The target is a DUF3060 domain-containing protein from Pseudomonadaceae. The site of interest is a surface of short loops and adjoining strands, where glycines and alanines mix with larger hydrophobic, polar and charged residues.

Target sequence: MPKFPLAGALLALTLAPLAQAEPVSIDGVGLTRDVPCQGQDVAITGSANHIRLTGTCGAVTVYGSEHQVSLEQGGALSVSGIQNQVTAGRVERLEVDTAKNRVQAALEGRAPNHAQLAVSGADHNLELVFKGPAVVNLSGADNQLRWSGSEPLMTVQGVDNRIERQP

The starting design, an 83-residue helical minibinder: MSFVELLKSNGGNLEIAGQIPQDIVALIQNLQSVLENMRRHHHHHHDDDDEEEEEERRMEAKIAEIEEELEEAEDEYEKMLSQ

Backbone model:
Amino acid sequence: MPKFPLAGALLALTLAPLAQAEPVSIDGVGLTRDVPCQGQDVAITGSANHIRLTGTCGAVTVYGSEHQVSLEQGGALSVSGIQNQVTAGRVERLEVDTAKNRVQAALEGRAPNHAQLAVSGADHNLELVFKGPAVVNLSGADNQLRWSGSEPLMTVQGVDNRIERQP
Amino acid sequence: MSFVELLKSNGGNLEIAGQIPQDIVALIQNLQSVLENMRRHHHHHHDDDDEEEEEERRMEAKIAEIEEELEEAEDEYEKMLSQ
């Protein structure tokens, strides 16, 4: 009778690390960077950086002054500071604050969630396309919103804000 | 022209809505944060070439512009608190 010793195959649970998209942080003055996104969050800080984001990013934060940023797709886009210029192909949420930011974007929520726009501060210039249901909260002064596509549920407060539907 | 001046010229109804004090606080906080960010990057210069010198002057001018906006926002906030 052959006896096979049970090789103690203690299944070592090899906890393979879950593949996670590592966040990208770009911090400097006058940098030029091209970043291919595959779901990672991106944070841009400093001043006067020229950043091109390709693919699909997660949350994108543009913070500082005089940044020029383009992205193809992302989740939440936050533009904070002064005189930033941002173009986005499609994002689910957009927040713009402080002053004098220029943003062009398409907003499309991820069902069942509506797209969201929150604007505060002054002298912003926004050109937006709403691709489906959206909620807009705009407050502040002397902001300009030009929009097209689906009509959002819009709350506007403050003074001298201009809102214009485009064909 | 100053963002605070724009708010002052059109702010007669904003106390009733309760929105302007919150908007001014948020503006002050955001301007302070932008200034801290710019000052942090400005203080790391130690190269004296001509291109670096020109960029340094532009950064200083921008910092001064934002400092002026912050002072005006803070002054308006203090006036509102004293009413």
């Amino acid at each position: 009778m052959p006896k096979f010793p049970l090789a103690g195959a203690l299944l070592a649970l090899t906890l393979a690390p879950l593949a996670q998209a590592e966040p990208v942080s770009i911090d400097g003055v006058g940098l030029t960077r091209d970043v291919p996104c595959q779901g990672q969050d991106v944070a841009i800080t400093g001043s006067a950086n020229h950043i091109r984001l390709t693919g699909t990013c997660g949350a994108v934060t543009v913070y500082g002054s005089e940044h020029q940023v383009s992205l193809e797709q992302g989740g939440a886009l936050s533009v904070s500071g002064i005189q930033n210029q941002v173009t986005a192909g499609r994002v689910e949420r957009l927040e713009v604050d402080t002053a004098k930011n220029r943003v062009q974007a398409a907003l499309e929520g991820r069902a069942p969630n509506h797209a969201q726009l929150a604007v505060s501060g002054a002298d912003h210039n926004l050109e937006l396309v709403f691709k489906g249901p959206a909620v807009v909260n705009l407050s502040g002064a002397d902001n300009q919103l030009r929009w097209s596509g689906s009509e959002p549920l819009m709350t506007v407060q403050g003074v001298d804000n201009r809102i214009e539907r485009q064909p | 022209m100053s963002f605070v001046e724009l708010l002052k010229s059109n702010g007669g109804n904003l106390e009733i809505a309760g929105q302007i004090p919150q908007d001014i606080v948020a503006l002050i906080q955001n301007l302070q944060s932008v200034l801290e960010n710019m000052r942090r990057h400005h203080h790391h210069h130690h190269d004296d070439d001509d291109e670096e010198e020109e960029e340094e002057r532009r950064m200083e001018a921008k910092i001064a512009e934002i400092e002026e906006e912050l002072e005006e926002a803070e002054d308006e906030y203090e006036k509102m608190l004293s009413q």

All structures are predicted, and each change in binding reflects a model's assessment of the interface rather than a measurement. The starting design has no reliable placement on the target. Each variant is built on the best design so far, the current lead, and compared with it.

The first variant, with M1N, N37D and A73W, ranks better than the start. The binder now takes up a defined position, with D37 in helix 2 against target Y63 and W73 in helix 3 against target A122, whose small side chain plausibly leaves room for an indole. Binder N1 makes no lasting contact. None of the mutations can be credited alone, and all are carried forward.

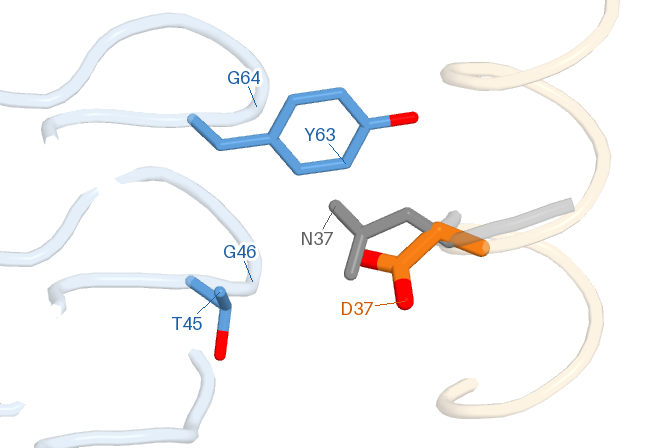
N37D beside target T45, G46, Y63 and G64, with the old side chain in gray, the new one in orange and target residues in blue. These views use one predicted model apiece and draw its polar contacts as dashes; a bond that most other predictions lack is treated as absent in the text.

Adding F3Y and H41R is computed to be favorable, and both are kept. In helix 2, H41 hydrogen-bonds to target D27 and rests on V29, whereas arginine forms a salt bridge with D27 and lies across both V29 and G46. Its length and dependable positive charge seem well suited to this patch. In helix 1, Y3 trades the phenylalanine's packing on target A141 for a graze of V159, while binder S2 gains contact with V159 and binder L6 loses target D160.

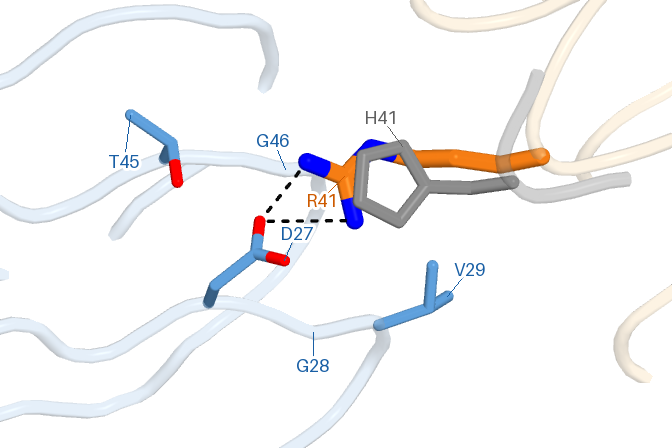
H41R with target D27, V29 and G46.

With E55V and R58L in helix 3, the design ranks far worse. In the current lead, E55 rests on target V29 and R58 just brushes target A48 and E66, but the variant cannot be placed with confidence. Such modest contacts hardly explain the loss, though replacing charged residues with hydrophobic ones may unsettle this stretch.

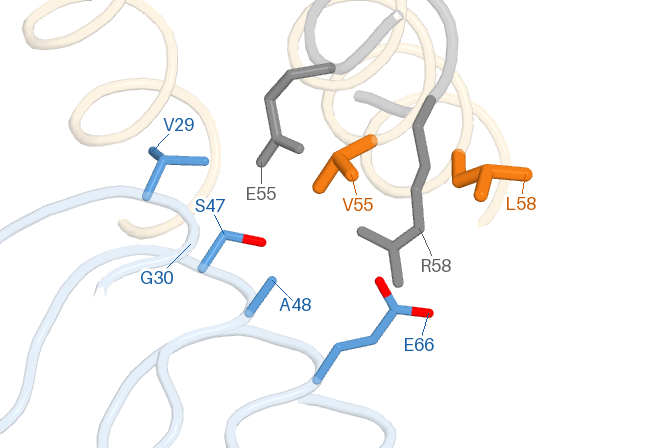
E55V and R58L laid onto the earlier design's pose, near target V29, A48 and E66.

The combination of L31R, R41Q and I66N underperforms badly in silico. Binder L31 and I66 normally meet target I82 from helices 2 and 3, with L31 also touching T98. The mutations put charged and polar groups at this hydrophobic spot and remove the charge that pairs with target D27. Any of these could be why no convincing arrangement remains.

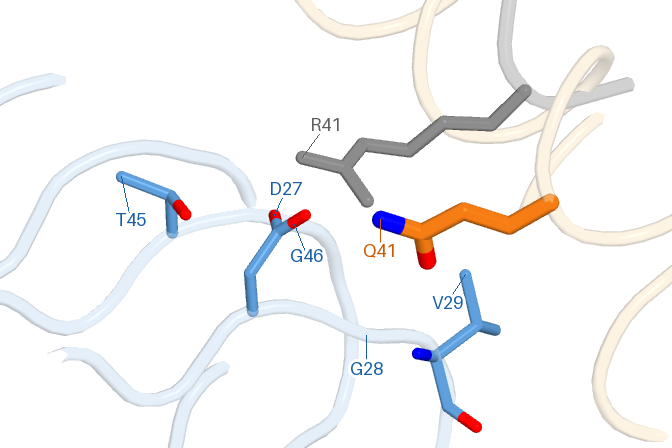
R41Q laid onto the earlier design's pose, near target D27, V29 and G46.

L6F with E55Q leaves the ranking essentially unchanged, so the current lead stays. Phenylalanine sits on target V159 as leucine does, and Q55 replaces packing against target V29 with a hydrogen bond to its backbone. Binder S2 loses its contact with V159, and overall the exchange looks roughly even.

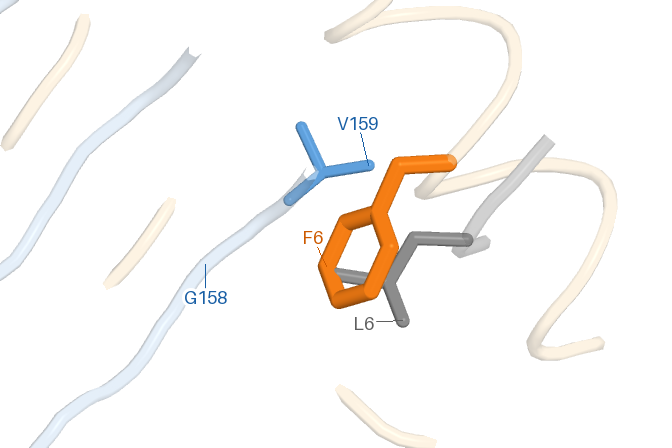
L6F beside target G158 and V159.

The variant carrying L27I and K62M outperforms the current lead in silico and replaces it. Binder K62 in helix 3 makes a salt bridge with target E66 and a hydrogen bond to Q83; methionine gives these up and lies against S47, A48 and E66. Exposed polar interactions often contribute little because water competes for them, so nonpolar packing may serve better here. Binder I27 in helix 2 keeps the leucine's contact with target G121 but not T98. Elsewhere, binder M38 reaches target S47 and binder E69 reaches target I82, although binder E65 now approaches the like charge of target E66.

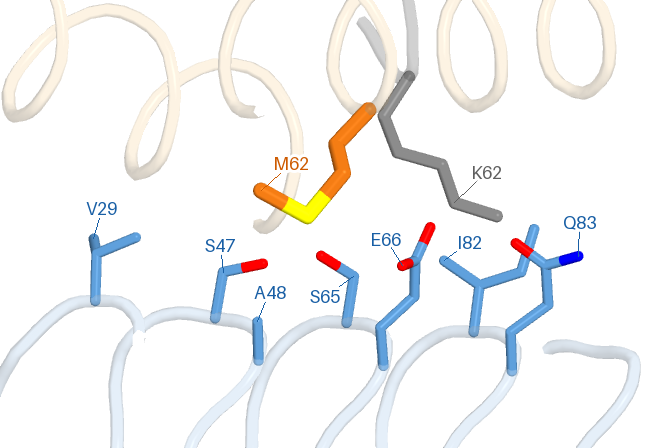
K62M among target S47, A48, E66 and Q83.

Next, L6F, Q19N and P21L together rank better and are all retained. Binder position 6 again stays on target V159, while positions 19 and 21 in helix 2 have no persistent contact before or after, so the contacts do not explain the result. Removing a proline may steady helix 2, but that change is not isolated.

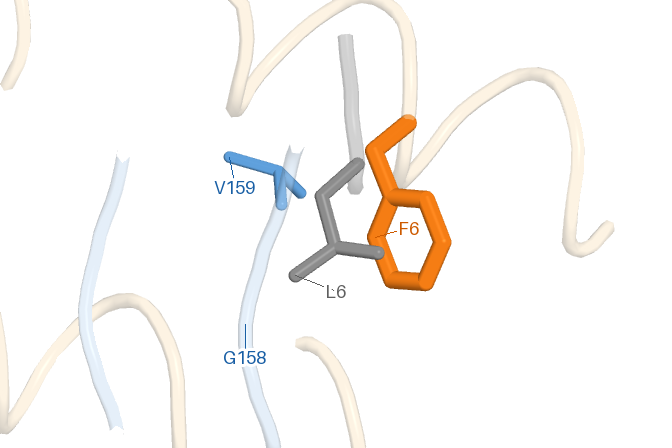
L6F with target G158 and V159.

R39E with E55Q is computed to be strongly unfavorable and is dropped. Position 39 in helix 2 stays clear of the target, while Q55 packs against target V29 and hydrogen-bonds to its backbone, where the glutamate only grazes it. These local contacts suggest no penalty, but the binder as a whole sits differently, perhaps in response to its altered charges.

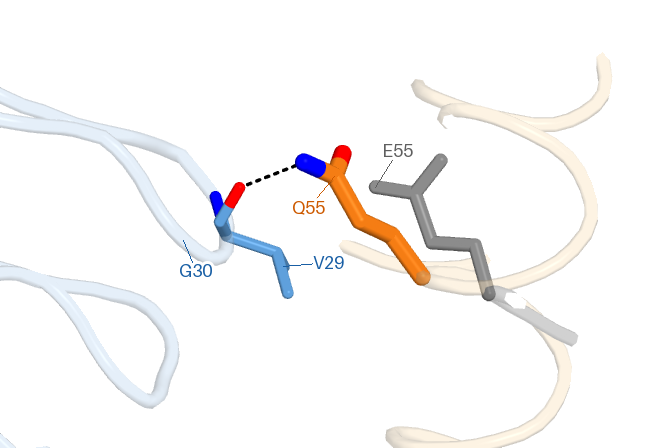
E55Q beside target V29 and G30.

A17K plus I66V is computed to be favorable and becomes the current lead. Binder position 17 stays out of the interface, and the shorter V66 only skims target I82, where isoleucine packs more fully. Binder N1 gains contact with target A141, and binder M38 loses target S47. These small shifts offer no clear cause for the gain.

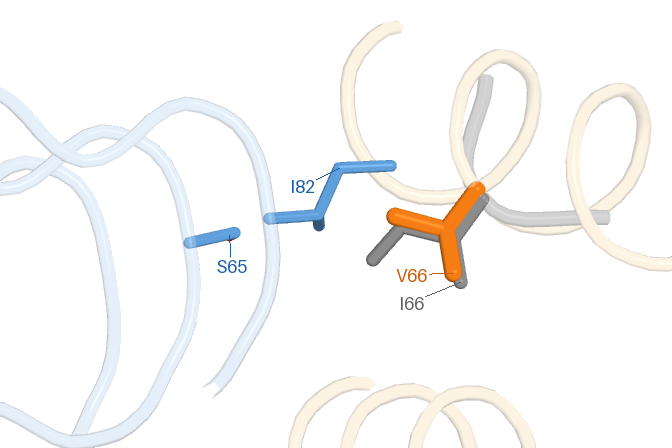
I66V with target S65 and I82.

A variant with G18E, R39E and E52D ranks about level with the current lead and is not kept. None of these positions, in helices 2 and 3, engages the target steadily before or after. R39E is tolerated here, so its earlier showing alongside E55Q probably depends on context.

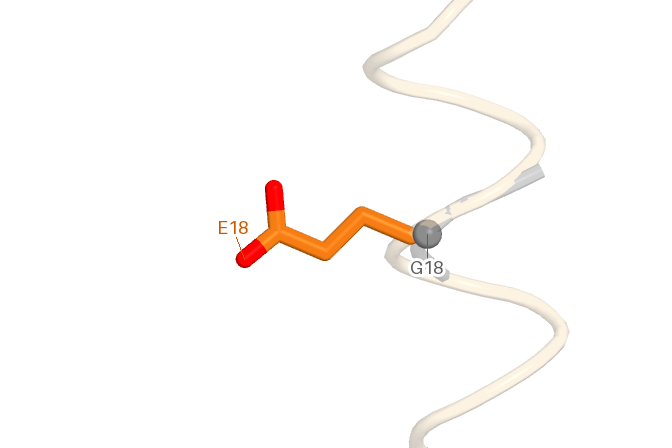
G18E, with no target residue near enough to be drawn.

N1Y and I27Q together rank much worse, and the binder loses its defined position. In the current lead, the terminal N1 rests on target A141 and makes a backbone hydrogen bond to D142, while binder I27 covers target G121. Glycine leaves the backbone open to close nonpolar packing, which glutamine may supply poorly, though the bulky tyrosine could equally be responsible.

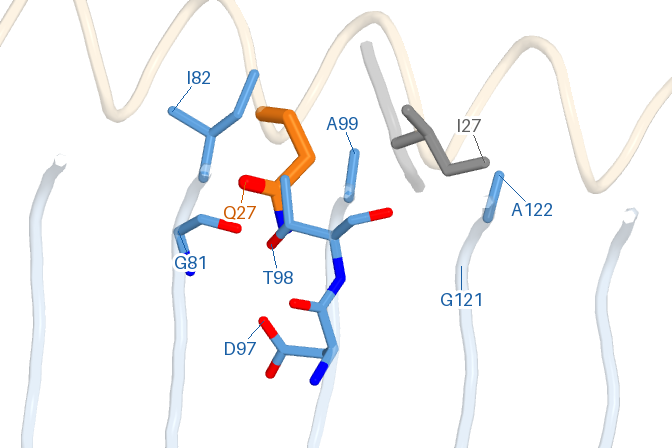
I27Q laid onto the earlier design's pose, near target T98, G121 and A122.

Pairing E55Q with L81E is computed to be neutral, and the current lead stands. Binder position 55 gives up its light touch on target V29, and position 81, at the end of helix 3, has no lasting contact either way, so little changes at the interface.

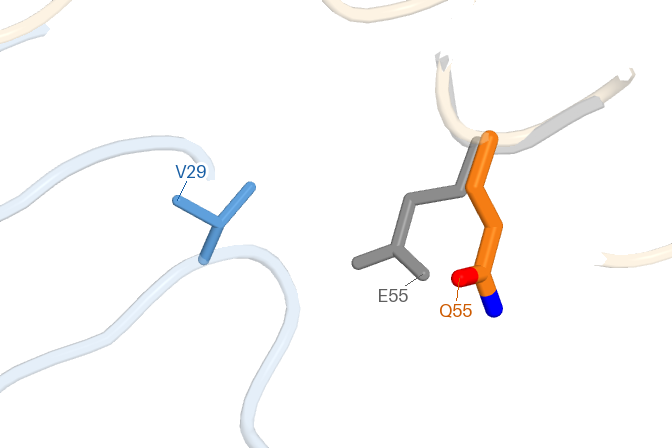
E55Q near target V29.

With I27V and E69R, the design underperforms by a wide margin in silico and no longer docks reliably. Binder E69 in helix 3 lies against target I82 and K100 and forms a salt bridge with the lysine, despite the nearby target D123. Arginine would replace that pairing with repulsion, a plausible cause, although the shorter valine may also fall short of target G121.

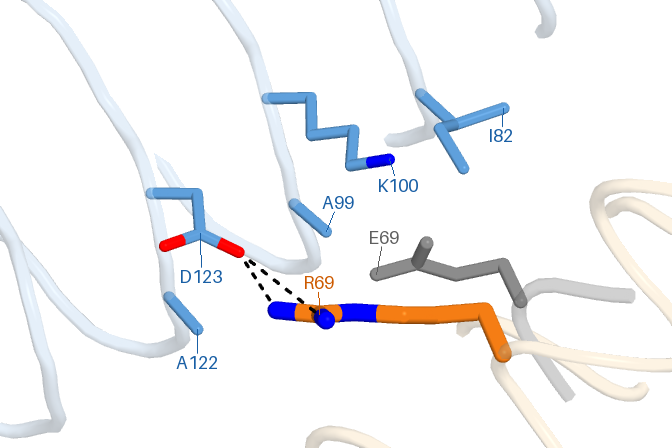
E69R among target I82, K100 and D123.

S33A with E55Q makes no appreciable difference to the ranking, and neither is retained. Alanine in helix 2 swaps the serine's hydrogen bond to target Y63 for a faint contact, Q55 again leaves target V29, and binder N1 stops packing on target A141. The serine's hydrogen bond appears dispensable.

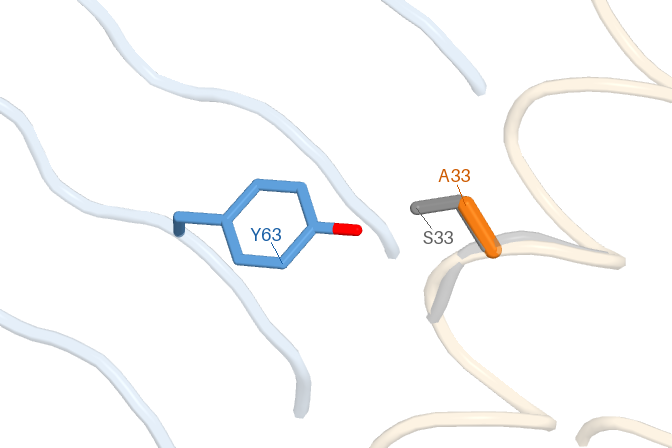
S33A beside target Y63.

N1Q, F6L and W73A are computed to be highly unfavorable together. Leucine still sits on target V159, but Q1 loses target A141 and D142, and A73 cannot reach target A122. The binder shifts: its S2 gains a hydrogen bond to target D142, while its Y3, S33 and E69 move off target V159, Y63 and D123, respectively. Losing anchors near both ends of the chain may account for this.

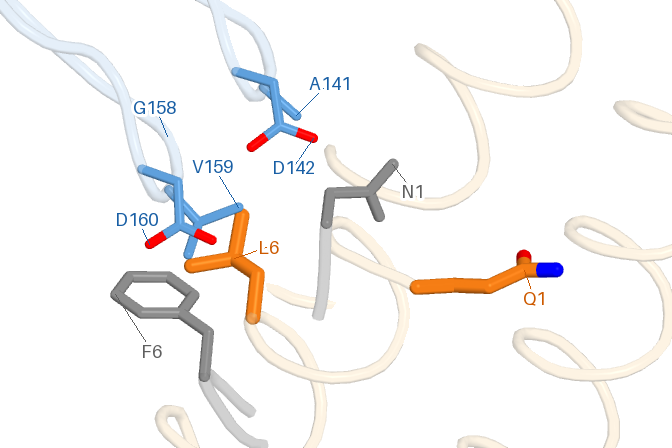
F6L and N1Q with target A141, D142 and V159.

The variant with R41H, E65H and V66F ranks far worse and has no trustworthy placement. Histidine at 65 would remove the like-charge encounter with target E66, but a mostly neutral histidine at 41 gives up the salt bridge to target D27, and phenylalanine may crowd target I82. These effects cannot be separated.

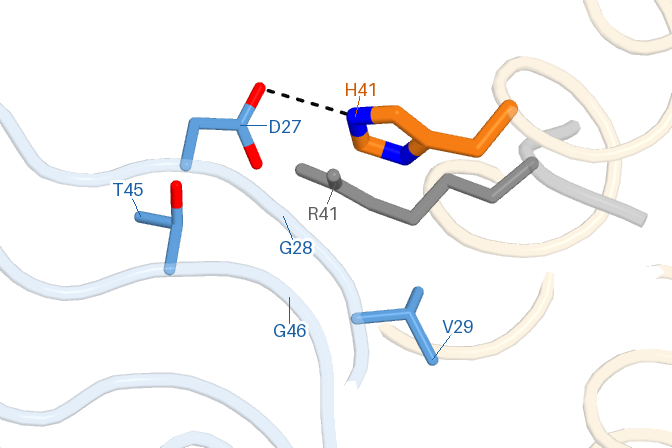
R41H with target D27, V29 and G46.

The best design overall is the one reached with A17K and I66V. It carries M1N, F3Y, L6F, A17K, Q19N, P21L, L27I, N37D, H41R, K62M, I66V and A73W, ranks far better than the start, and has a confidently predicted interface.

Final sequence: NSYVEFLKSNGGNLEIKGNILQDIVAIIQNLQSVLEDMRRRHHHHHDDDDEEEEEERRMEAMIAEVEEELEEWEDEYEKMLSQ

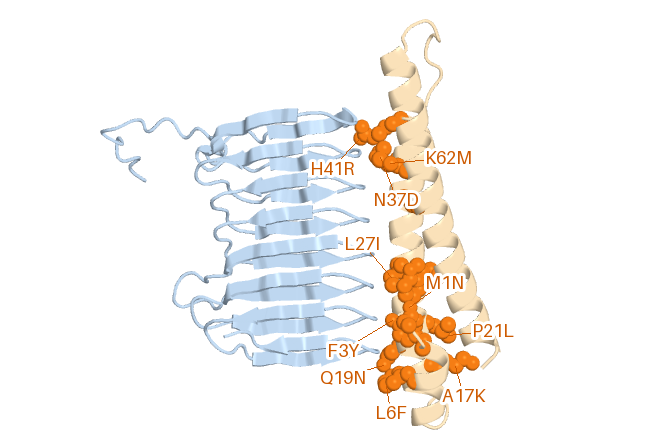
The final complex, with the target in pale blue, the binder in pale orange and side chains that differ from the start as orange spheres.

The predictions favor a binder that lays nonpolar side chains over the target's small and hydrophobic residues. Binder Y3 and F6 cover target V159, I27 covers target G121, and L31 meets target I82 and T98. From helix 3, M59 rests on target V29, M62 on target S47 and A48, and W73 on target A122. Binder V34 and M38 pack along target Y63 to S65, while binder N1 and N30 add hydrogen bonds to target D142 and T98, respectively. Complementary charges complete the interface: arginine at binder position 41 for target D27, and glutamate at 69 for target K100.

Because the mutations come in groups, the cautions are inferences. The predictions disfavor variants that remove either salt bridge, put polar groups at binder positions 27, 31 or 66, enlarge 66 to an aromatic ring, strip the contacts at 1 and 73, or make 55 and 58 hydrophobic together.